Designing a minibinder against a YlxR family protein

The surface this binder covers is a largely helical patch on a YlxR family protein from Chloroflexota, where acidic side chains surround a few hydrophobic ones. The binder has 82 residues and meets the patch with its second and third helices. Structures and binding effects alike come from a prediction model, so they are plausible estimates and have not been measured.

Target: MRGNHVPLRTCVACHTKGAQRDFVRITRRANSEFAAGTSREVGGRGAYLCRQMECFETAIERGSLERSLKGSGTKDSQADLLAWASTEFTSPSGV

Starting binder, the first lead: NYNKYYIIIMKKILKKGYKKVAKIVRKIIKKKKGSKRRRSLLIRALKKLKRMIERARSIREARKAFKFLIWVGRRALRIARQ

A model of the two together, with the target as the first chain:
Amino acid sequence: MRGNHVPLRTCVACHTKGAQRDFVRITRRANSEFAAGTSREVGGRGAYLCRQMECFETAIERGSLERSLKGSGTKDSQADLLAWASTEFTSPSGV
Amino acid sequence: NYNKYYIIIMKKILKKGYKKVAKIVRKIIKKKKGSKRRRSLLIRALKKLKRMIERARSIREARKAFKFLIWVGRRALRIARQ
Repeated sequence: MRGNHVPLRTCVACHTKGAQRDFVRITRRANSEFAAGTSREVGGRGAYLCRQMECFETAIERGSLERSLKGSGTKDSQADLLAWASTEFTSPSGV
Repeated sequence: NYNKYYIIIMKKILKKGYKKVAKIVRKIIKKKKGSKRRRSLLIRALKKLKRMIERARSIREARKAFKFLIWVGRRALRIARQ
């Protein structure tokens, strides 16, 4: 049973709300690289995505990460995120 | 080593799949299908996929490249049908 003080986050792709641990946290590093799975204790602006491939596709394709993180990530880091997500999650449309 | 032999075979299969997907993506670019952002993303994904295939040194890494190849291929086909 979870306590009511668990931080709530919203997926930047599908807008589902839930406990922070149910999302992948994405940050934009100083070198403009998107990084997945960073701890909340790492400071700075974070964007959250559901643990599913479709949300990563949508967020990158529509620019939701760029808007939420107030800056674009490098082209290579966007592809890296998609490759990482494809190995971590099963998508109904990708199976 | 037995794993080394399997990695060579897996990479040959991956390279064949990559060429098929790259052909589809080239047609998408030429016909300007989908949005500019979707086309740009496919190009970047193909570049990453090629690098993953070239750099794979374990069965685990080759499997990761297979998963990404499947995603890139399915995505490309969806855009080509639009």

Q: What happens with K64L, in the binder's third helix?

A: The predicted effect is strongly negative. Binder Lys64 rests against target Thr87, and with leucine the model finds no reliable placement for the binder. Leucine is shorter and uncharged, so reach or charge may matter, though this one contact hardly explains such a loss.

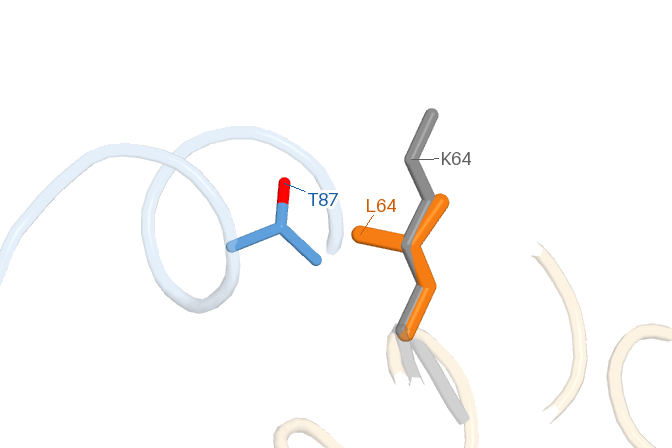
K64L near target Thr87, overlaid on the lead's pose, with the old side chain gray, the new one orange and target residues blue. Each close-up shows one of several predicted models, with close polar atoms joined by dashes; some don't hold up in repeat predictions, and the text doesn't count them.

Q: How does K48H, in the second helix, fare?

A: This mutant is far inferior by the score. Binder Lys48 lies against target Asp80 and Ala83 and forms a salt bridge with Asp80. Histidine touches Ala79 and Asp80, but offers a hydrogen bond in place of the bridge. The acid apparently prefers a long, fully charged partner.

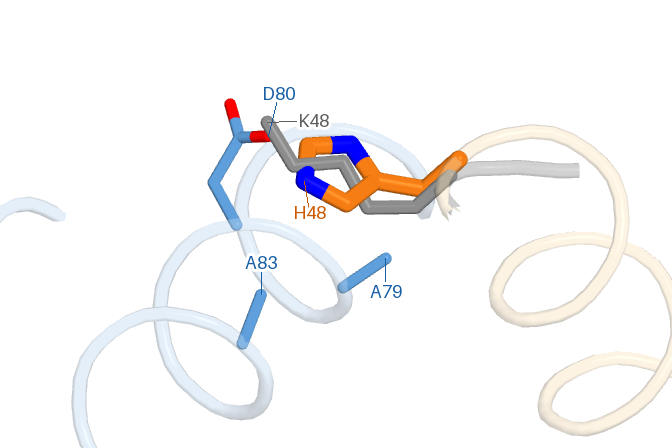
K48H with target Ala79, Asp80 and Ala83.

Q: What about R44G/F68W, one mutation in each helix?

A: The predicted effect is negative and large. In the current lead, Arg44 leans on target Lys75, and Phe68 covers target Leu82 and Ala83. The mutant has no dependable docked structure. Glycine removes a side chain and tends to loosen helices, while tryptophan may be too bulky; either could be responsible.

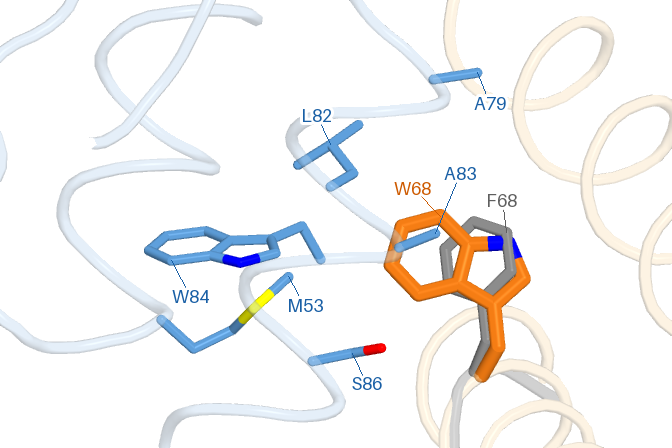
F68W overlaid on the lead's pose, near target Met53, Leu82 and Ala83.

Q: Where does R37E/W71M leave the design?

A: Far below the current lead by the score, with its placement uncertain. Binder Arg37 hydrogen-bonds to the backbone of target Glu61 and pairs with target Glu66, so glutamate would put an acid among acids. Binder Trp71 covers target Met53, Glu57 and Leu82 and hydrogen-bonds to Glu57. Methionine has neither that broad ring nor its hydrogen-bond donor.

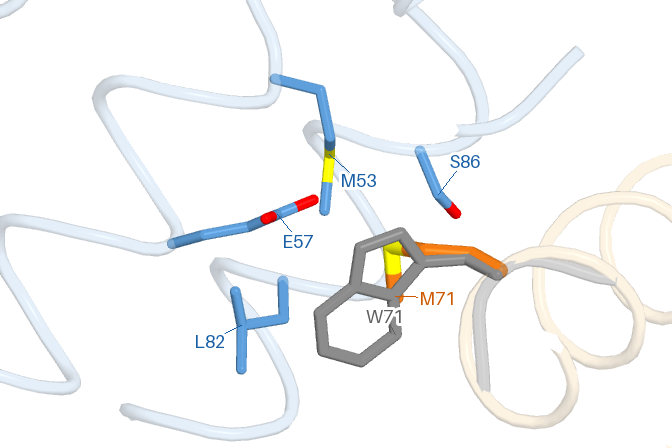
W71M overlaid on the lead's pose, with target Met53, Glu57, Leu82 and Ser86.

Q: And K64E?

A: The predicted effect is sharply negative. Glutamate replaces the lysine that touches target Thr87, and no convincing complex emerges. Since leucine also fares badly here, repulsion cannot be the whole explanation. Losing lysine's length or positive charge would fit both results.

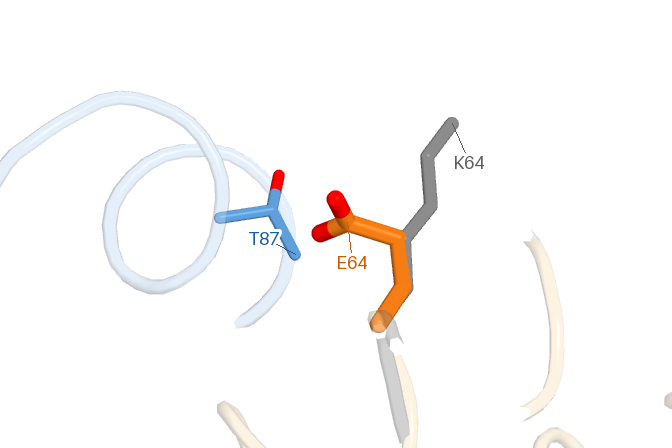
K64E overlaid on the lead's pose, beside target Thr87.

Q: What does R75Q do in the third helix?

A: It makes the design much inferior by the score. Binder Arg75 forms a salt bridge with target Glu61, whereas glutamine only grazes target Glu57. Binder Arg37 also stops packing against Glu61. The weakened hold on this glutamate is the likely cost.

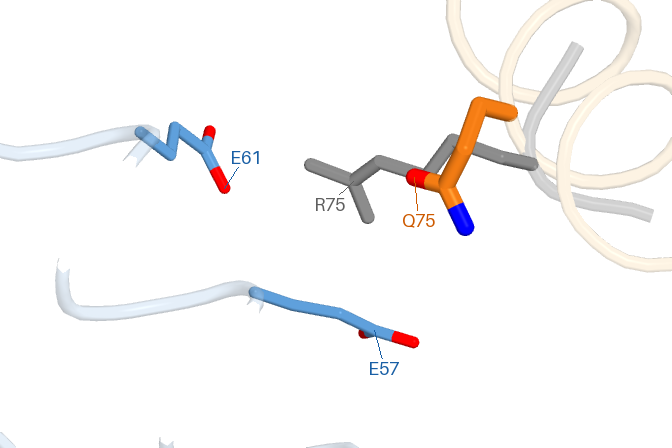
R75Q with target Glu57 and Glu61.

Q: How does R38E/K47W, both in the second helix, compare?

A: The predicted effect is heavily negative. Binder Arg38 pairs with target Glu61, and glutamate keeps no lasting contact. Position 47 stays off the target with either residue. Binder Arg75 now packs against Glu61, but Arg37 ceases to and sits near the like charge of target Lys75. The charge reversal is the natural suspect, although it is not tested alone.

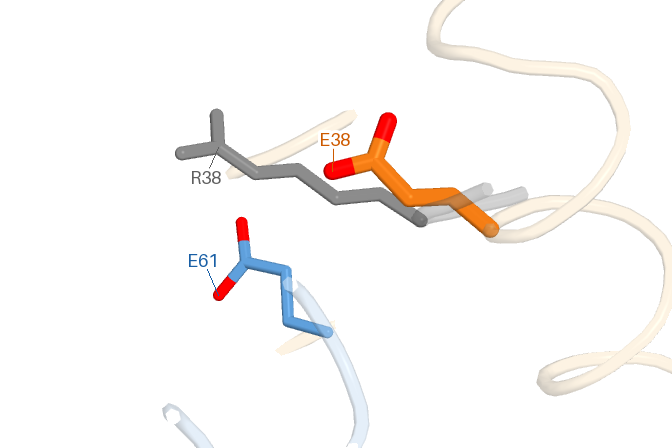
R38E with target Glu61.

Q: What comes of L41I, in the second helix?

A: The predicted effect is positive, and this mutant becomes the current lead. Binder Leu41 contacts target Ile60 and Leu82; isoleucine keeps Ile60 and trades Leu82 for Glu61. The two side chains are equally large and both hydrophobic, so the gain probably comes from shape, with isoleucine branching closer to the backbone.

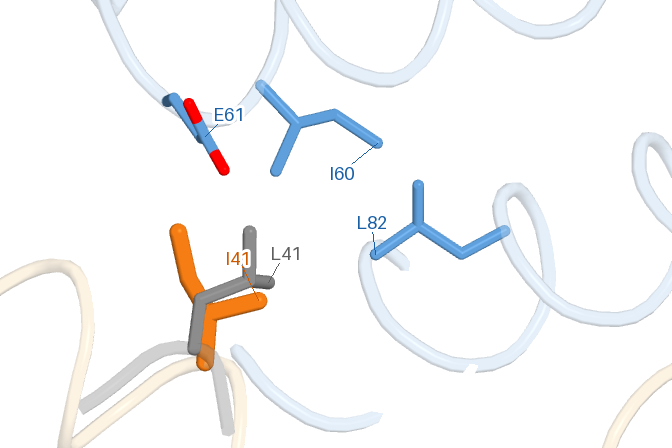
L41I with target Ile60, Glu61 and Leu82.

Q: What is the result of K67L/F68L, neighbors in the third helix?

A: The mutant is far inferior by the score, and the model cannot dock it with confidence. Binder Lys67 normally touches target Thr87, while Phe68 lies over target Leu82 and Ala83. Leucine lacks the charge of one and the flat face of the other, and their contributions cannot be separated.

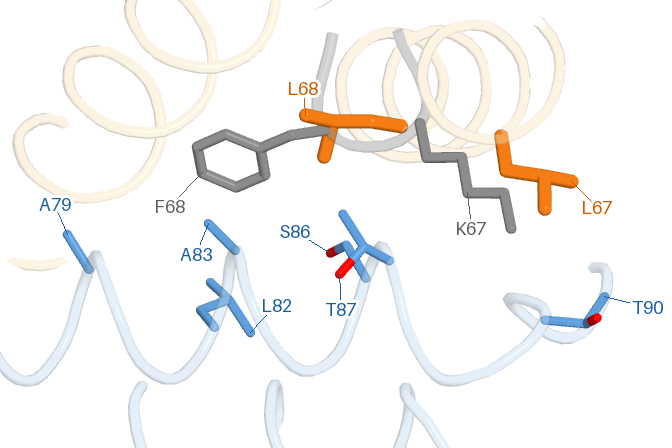
K67L/F68L with target Leu82, Ala83 and Thr87.

Q: How about W71H/R75H, a helical turn apart?

A: A large negative effect is predicted, leaving no trustworthy pose. Histidine would cover less of target Met53, Glu57 and Leu82 than binder Trp71 does. Being short and mostly neutral, it is also an unlikely substitute for Arg75 in the bridge to target Glu61.

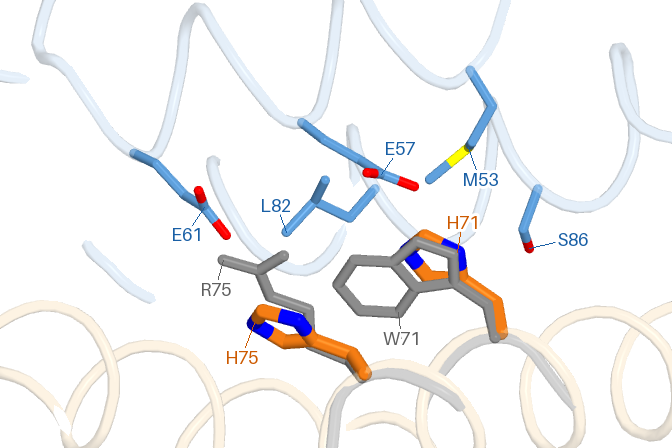
W71H/R75H overlaid on the lead's pose, with target Met53, Glu57, Glu61 and Leu82.

Q: What follows from I41N/K67S?

A: By the score it is greatly inferior, and its binding position is unresolved. Asparagine brings a polar amide to where binder Ile41 meets target Ile60 and Glu61. Serine probably falls short of target Thr87, which Lys67 reaches. Both changes could weaken the packing.

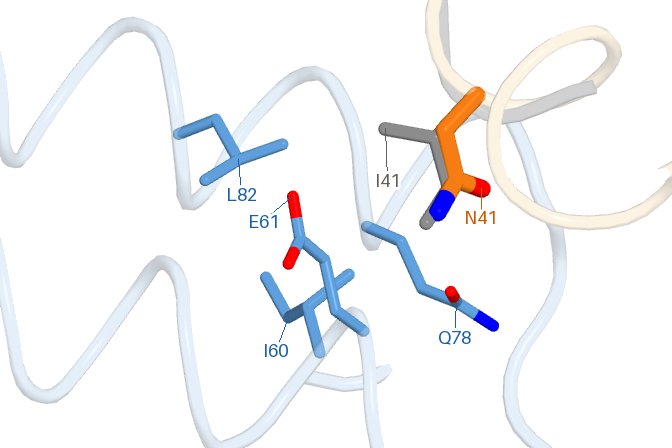
I41N overlaid on the lead's pose, with target Ile60, Glu61, Gln78 and Leu82.

Q: And I41K by itself?

A: The predicted effect is strongly negative, with no settled complex. Lysine might seem a good partner for target Glu61, but binder Ile41 also sits against target Ile60. That spot appears to favor a compact hydrophobic group over a long, charged one.

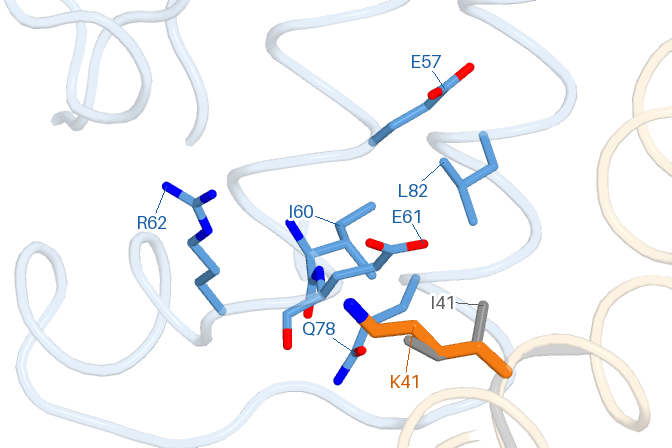
I41K overlaid on the lead's pose, with target Ile60, Glu61 and Leu82.

Q: What does R37L/S40P do in the second helix?

A: The design becomes far inferior by the score and loses its well-defined pose. Leucine cannot reproduce the hydrogen bonds from binder Arg37 to the backbone of target Ile60 and Glu61, or its bridge to target Glu66. Binder Ser40 only brushes target Lys75, but proline could distort the helix.

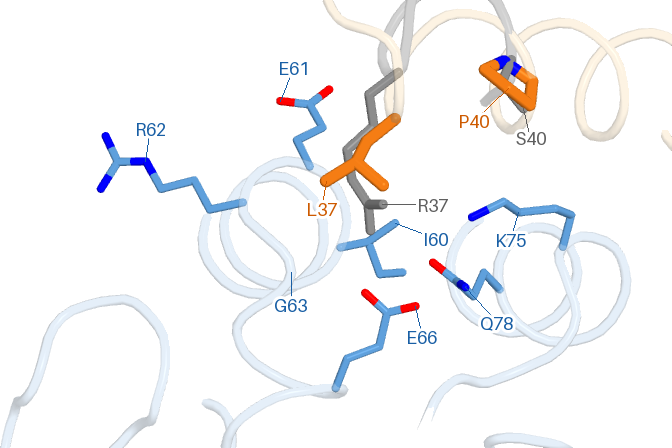
R37L/S40P with target Ile60, Glu61, Glu66 and Lys75.

Q: How does R44M/F66G turn out?

A: It is superior by the score, and both mutations join the current lead. Binder Arg44 touches target Lys75 and bridges to Asp76. Methionine gives up the bridge and packs against Lys75 and Gln78, perhaps helped by having no positive charge beside that lysine. Binder Lys48 gains target Ala79, and binder Arg75 gains a bridge to target Glu57. Binder position 66 has no stable target contact before or after, but an indirect contribution remains possible.

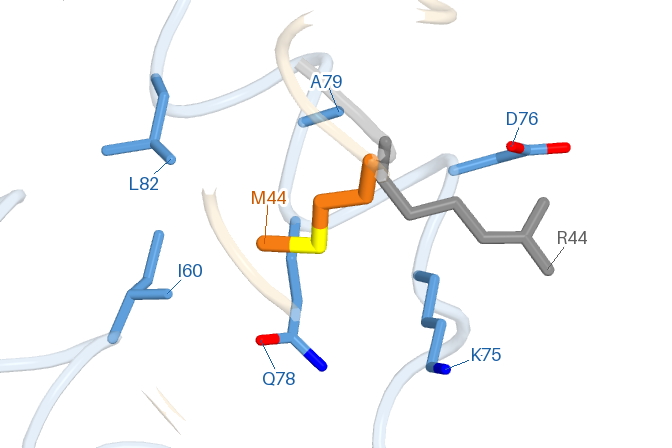
R44M with target Lys75, Asp76 and Gln78.

Q: What about M52Y/F68L, one in each helix?

A: Its predicted effect is negative by a wide margin. Binder Met52 touches target Ala83, and tyrosine adds Thr87, but leucine at 68 keeps only Ala83 and loses Leu82. Binder Met44 shifts from target Lys75 and Gln78 to Asp76, and Ile41 loses Glu61. New contacts from binder Lys48 to Asp76 and Trp71 to Ser86 evidently do not compensate.

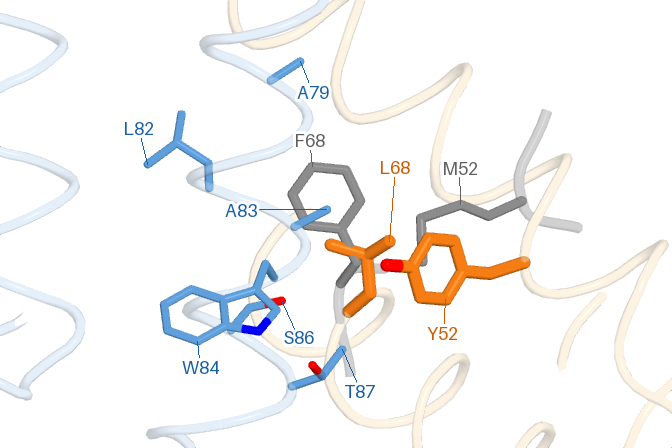
M52Y/F68L with target Leu82, Ala83 and Thr87.

Q: What happens with I41L/M44R, which restores two starting residues?

A: The mutant is plainly inferior by the score. Leucine touches target Ile60 and Gln78 but not Glu61, and arginine exchanges Gln78 for the bridge to Asp76. Binder Lys48 loses target Ala79, Met52 loses Ala83, and Arg75 loses its bridge to Glu57. Binder Gly66 is still present, so it cannot sustain the gains alone.

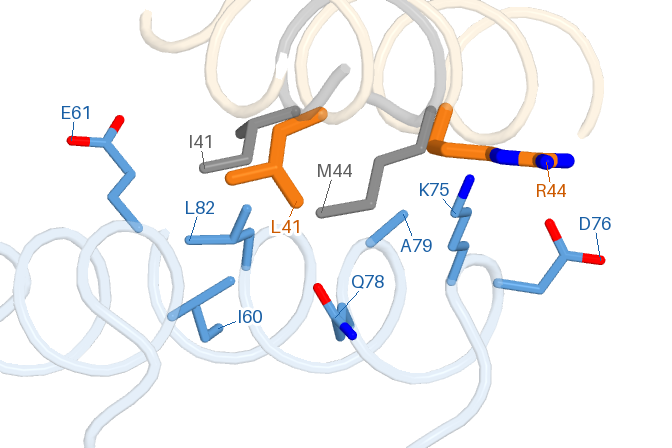
I41L/M44R with target Ile60, Glu61, Lys75, Asp76 and Gln78.

Q: Where does M44D/K48R land?

A: The predicted effect is roughly neutral, and the current lead stays. Aspartate keeps target Lys75 but loses Gln78. Arginine keeps Ala79 and the bridge to Asp80, while both it and binder Met52 leave Ala83. Position 44 seems to tolerate varied chemistry, and arginine may supply the charge at 48, though the two effects could offset each other.

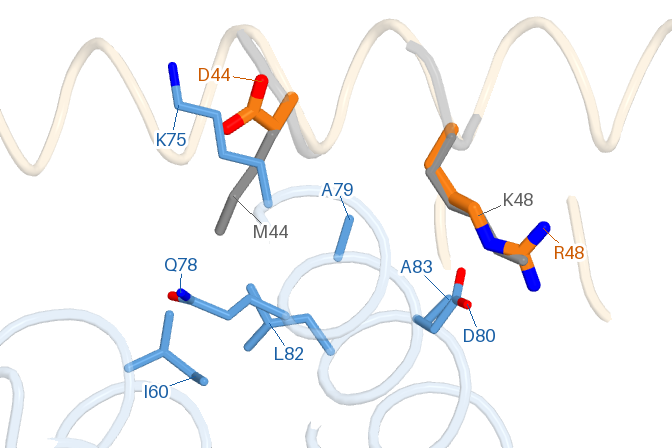
M44D/K48R with target Lys75, Gln78, Ala79, Asp80 and Ala83.

Q: What does I41N do on its own?

A: The predicted effect is negative, and severely so. The packing of binder Ile41 against target Ile60 and Glu61 gives way to glancing contacts with these two, Lys75 and Gln78. Binder Arg75 also loses its bridge to target Glu57. Together with the lysine result, this suggests that position 41 needs a hydrophobic side chain.

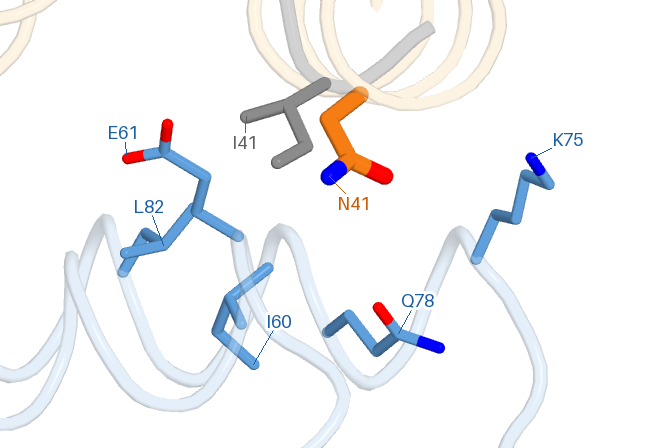
I41N with target Ile60, Glu61, Lys75 and Gln78.

Q: How does R37K/R75Y fare?

A: The predicted effect is positive, and the mutant becomes the current lead. Binder Lys37 still packs on target Glu61, but lacks arginine's bridge to Glu66 and its hydrogen bonds to Gln78 and the Ile60 backbone. Binder Tyr75 replaces the bridges to Glu57 and Glu61 with packing and a hydrogen bond on Glu61, and Trp71 gains target Ser86. Tyrosine may suit Glu61 in a way glutamine does not, but neither mutation can be credited alone.

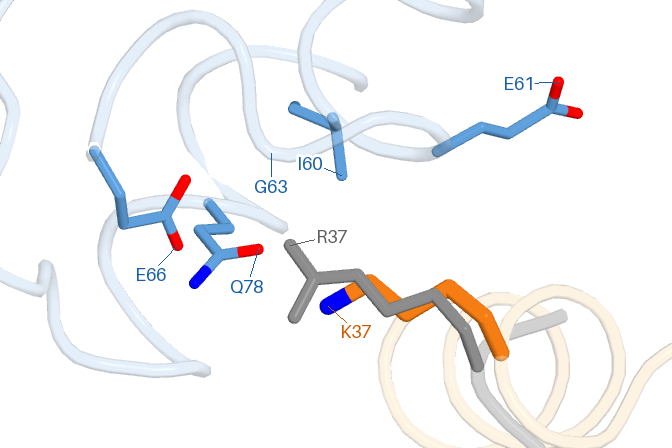
R37K with target Ile60, Glu61, Glu66 and Gln78.

This mutant is the best design overall, far superior to the start by the score and with a confidently predicted interface. It carries R37K/L41I/R44M/F66G/R75Y.

Final binder: NYNKYYIIIMKKILKKGYKKVAKIVRKIIKKKKGSKKRRSILIMALKKLKRMIERARSIREARKAGKFLIWVGRYALRIARQ

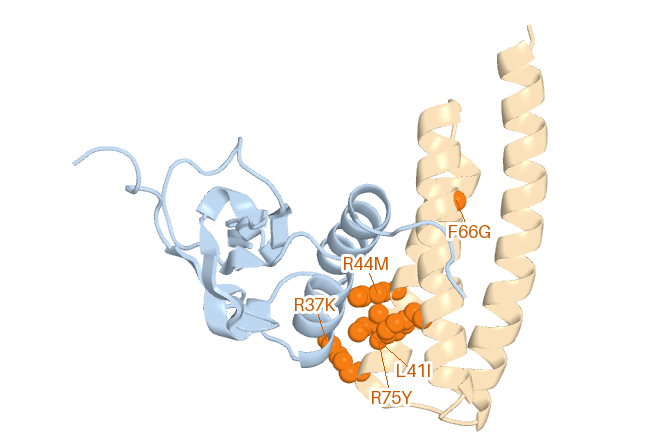
The final complex, with the target pale blue, the binder pale orange and side chains that differ from the start as orange spheres.

What does this target want from a binder? The predictions favor a hydrophobic center: isoleucine at binder position 41 against target Ile60 and Glu61, with Phe68 and Trp71 over target Leu82 and Met53. The two rings are only ever changed alongside other residues, so the evidence for them is less direct. Binder Met44 and Met52 extend the packing, and position 44 appears the more open to change.

Around that center, the predictions favor long side chains that engage the target's acids: binder Lys37, Arg38 and Tyr75 at Glu61, Arg78 at Glu57, and lysine or possibly arginine at 48 opposite Asp80. They also favor keeping binder Lys64 and Lys67 beside target Thr87. They disfavor polar or charged residues at 41, histidine at 48 and glutamine at 75, as well as mutants with acids facing Glu61 or with glycine or proline on the second helix's binding face. Extra salt bridges are no guarantee, since two of the predicted gains come with bridges given up.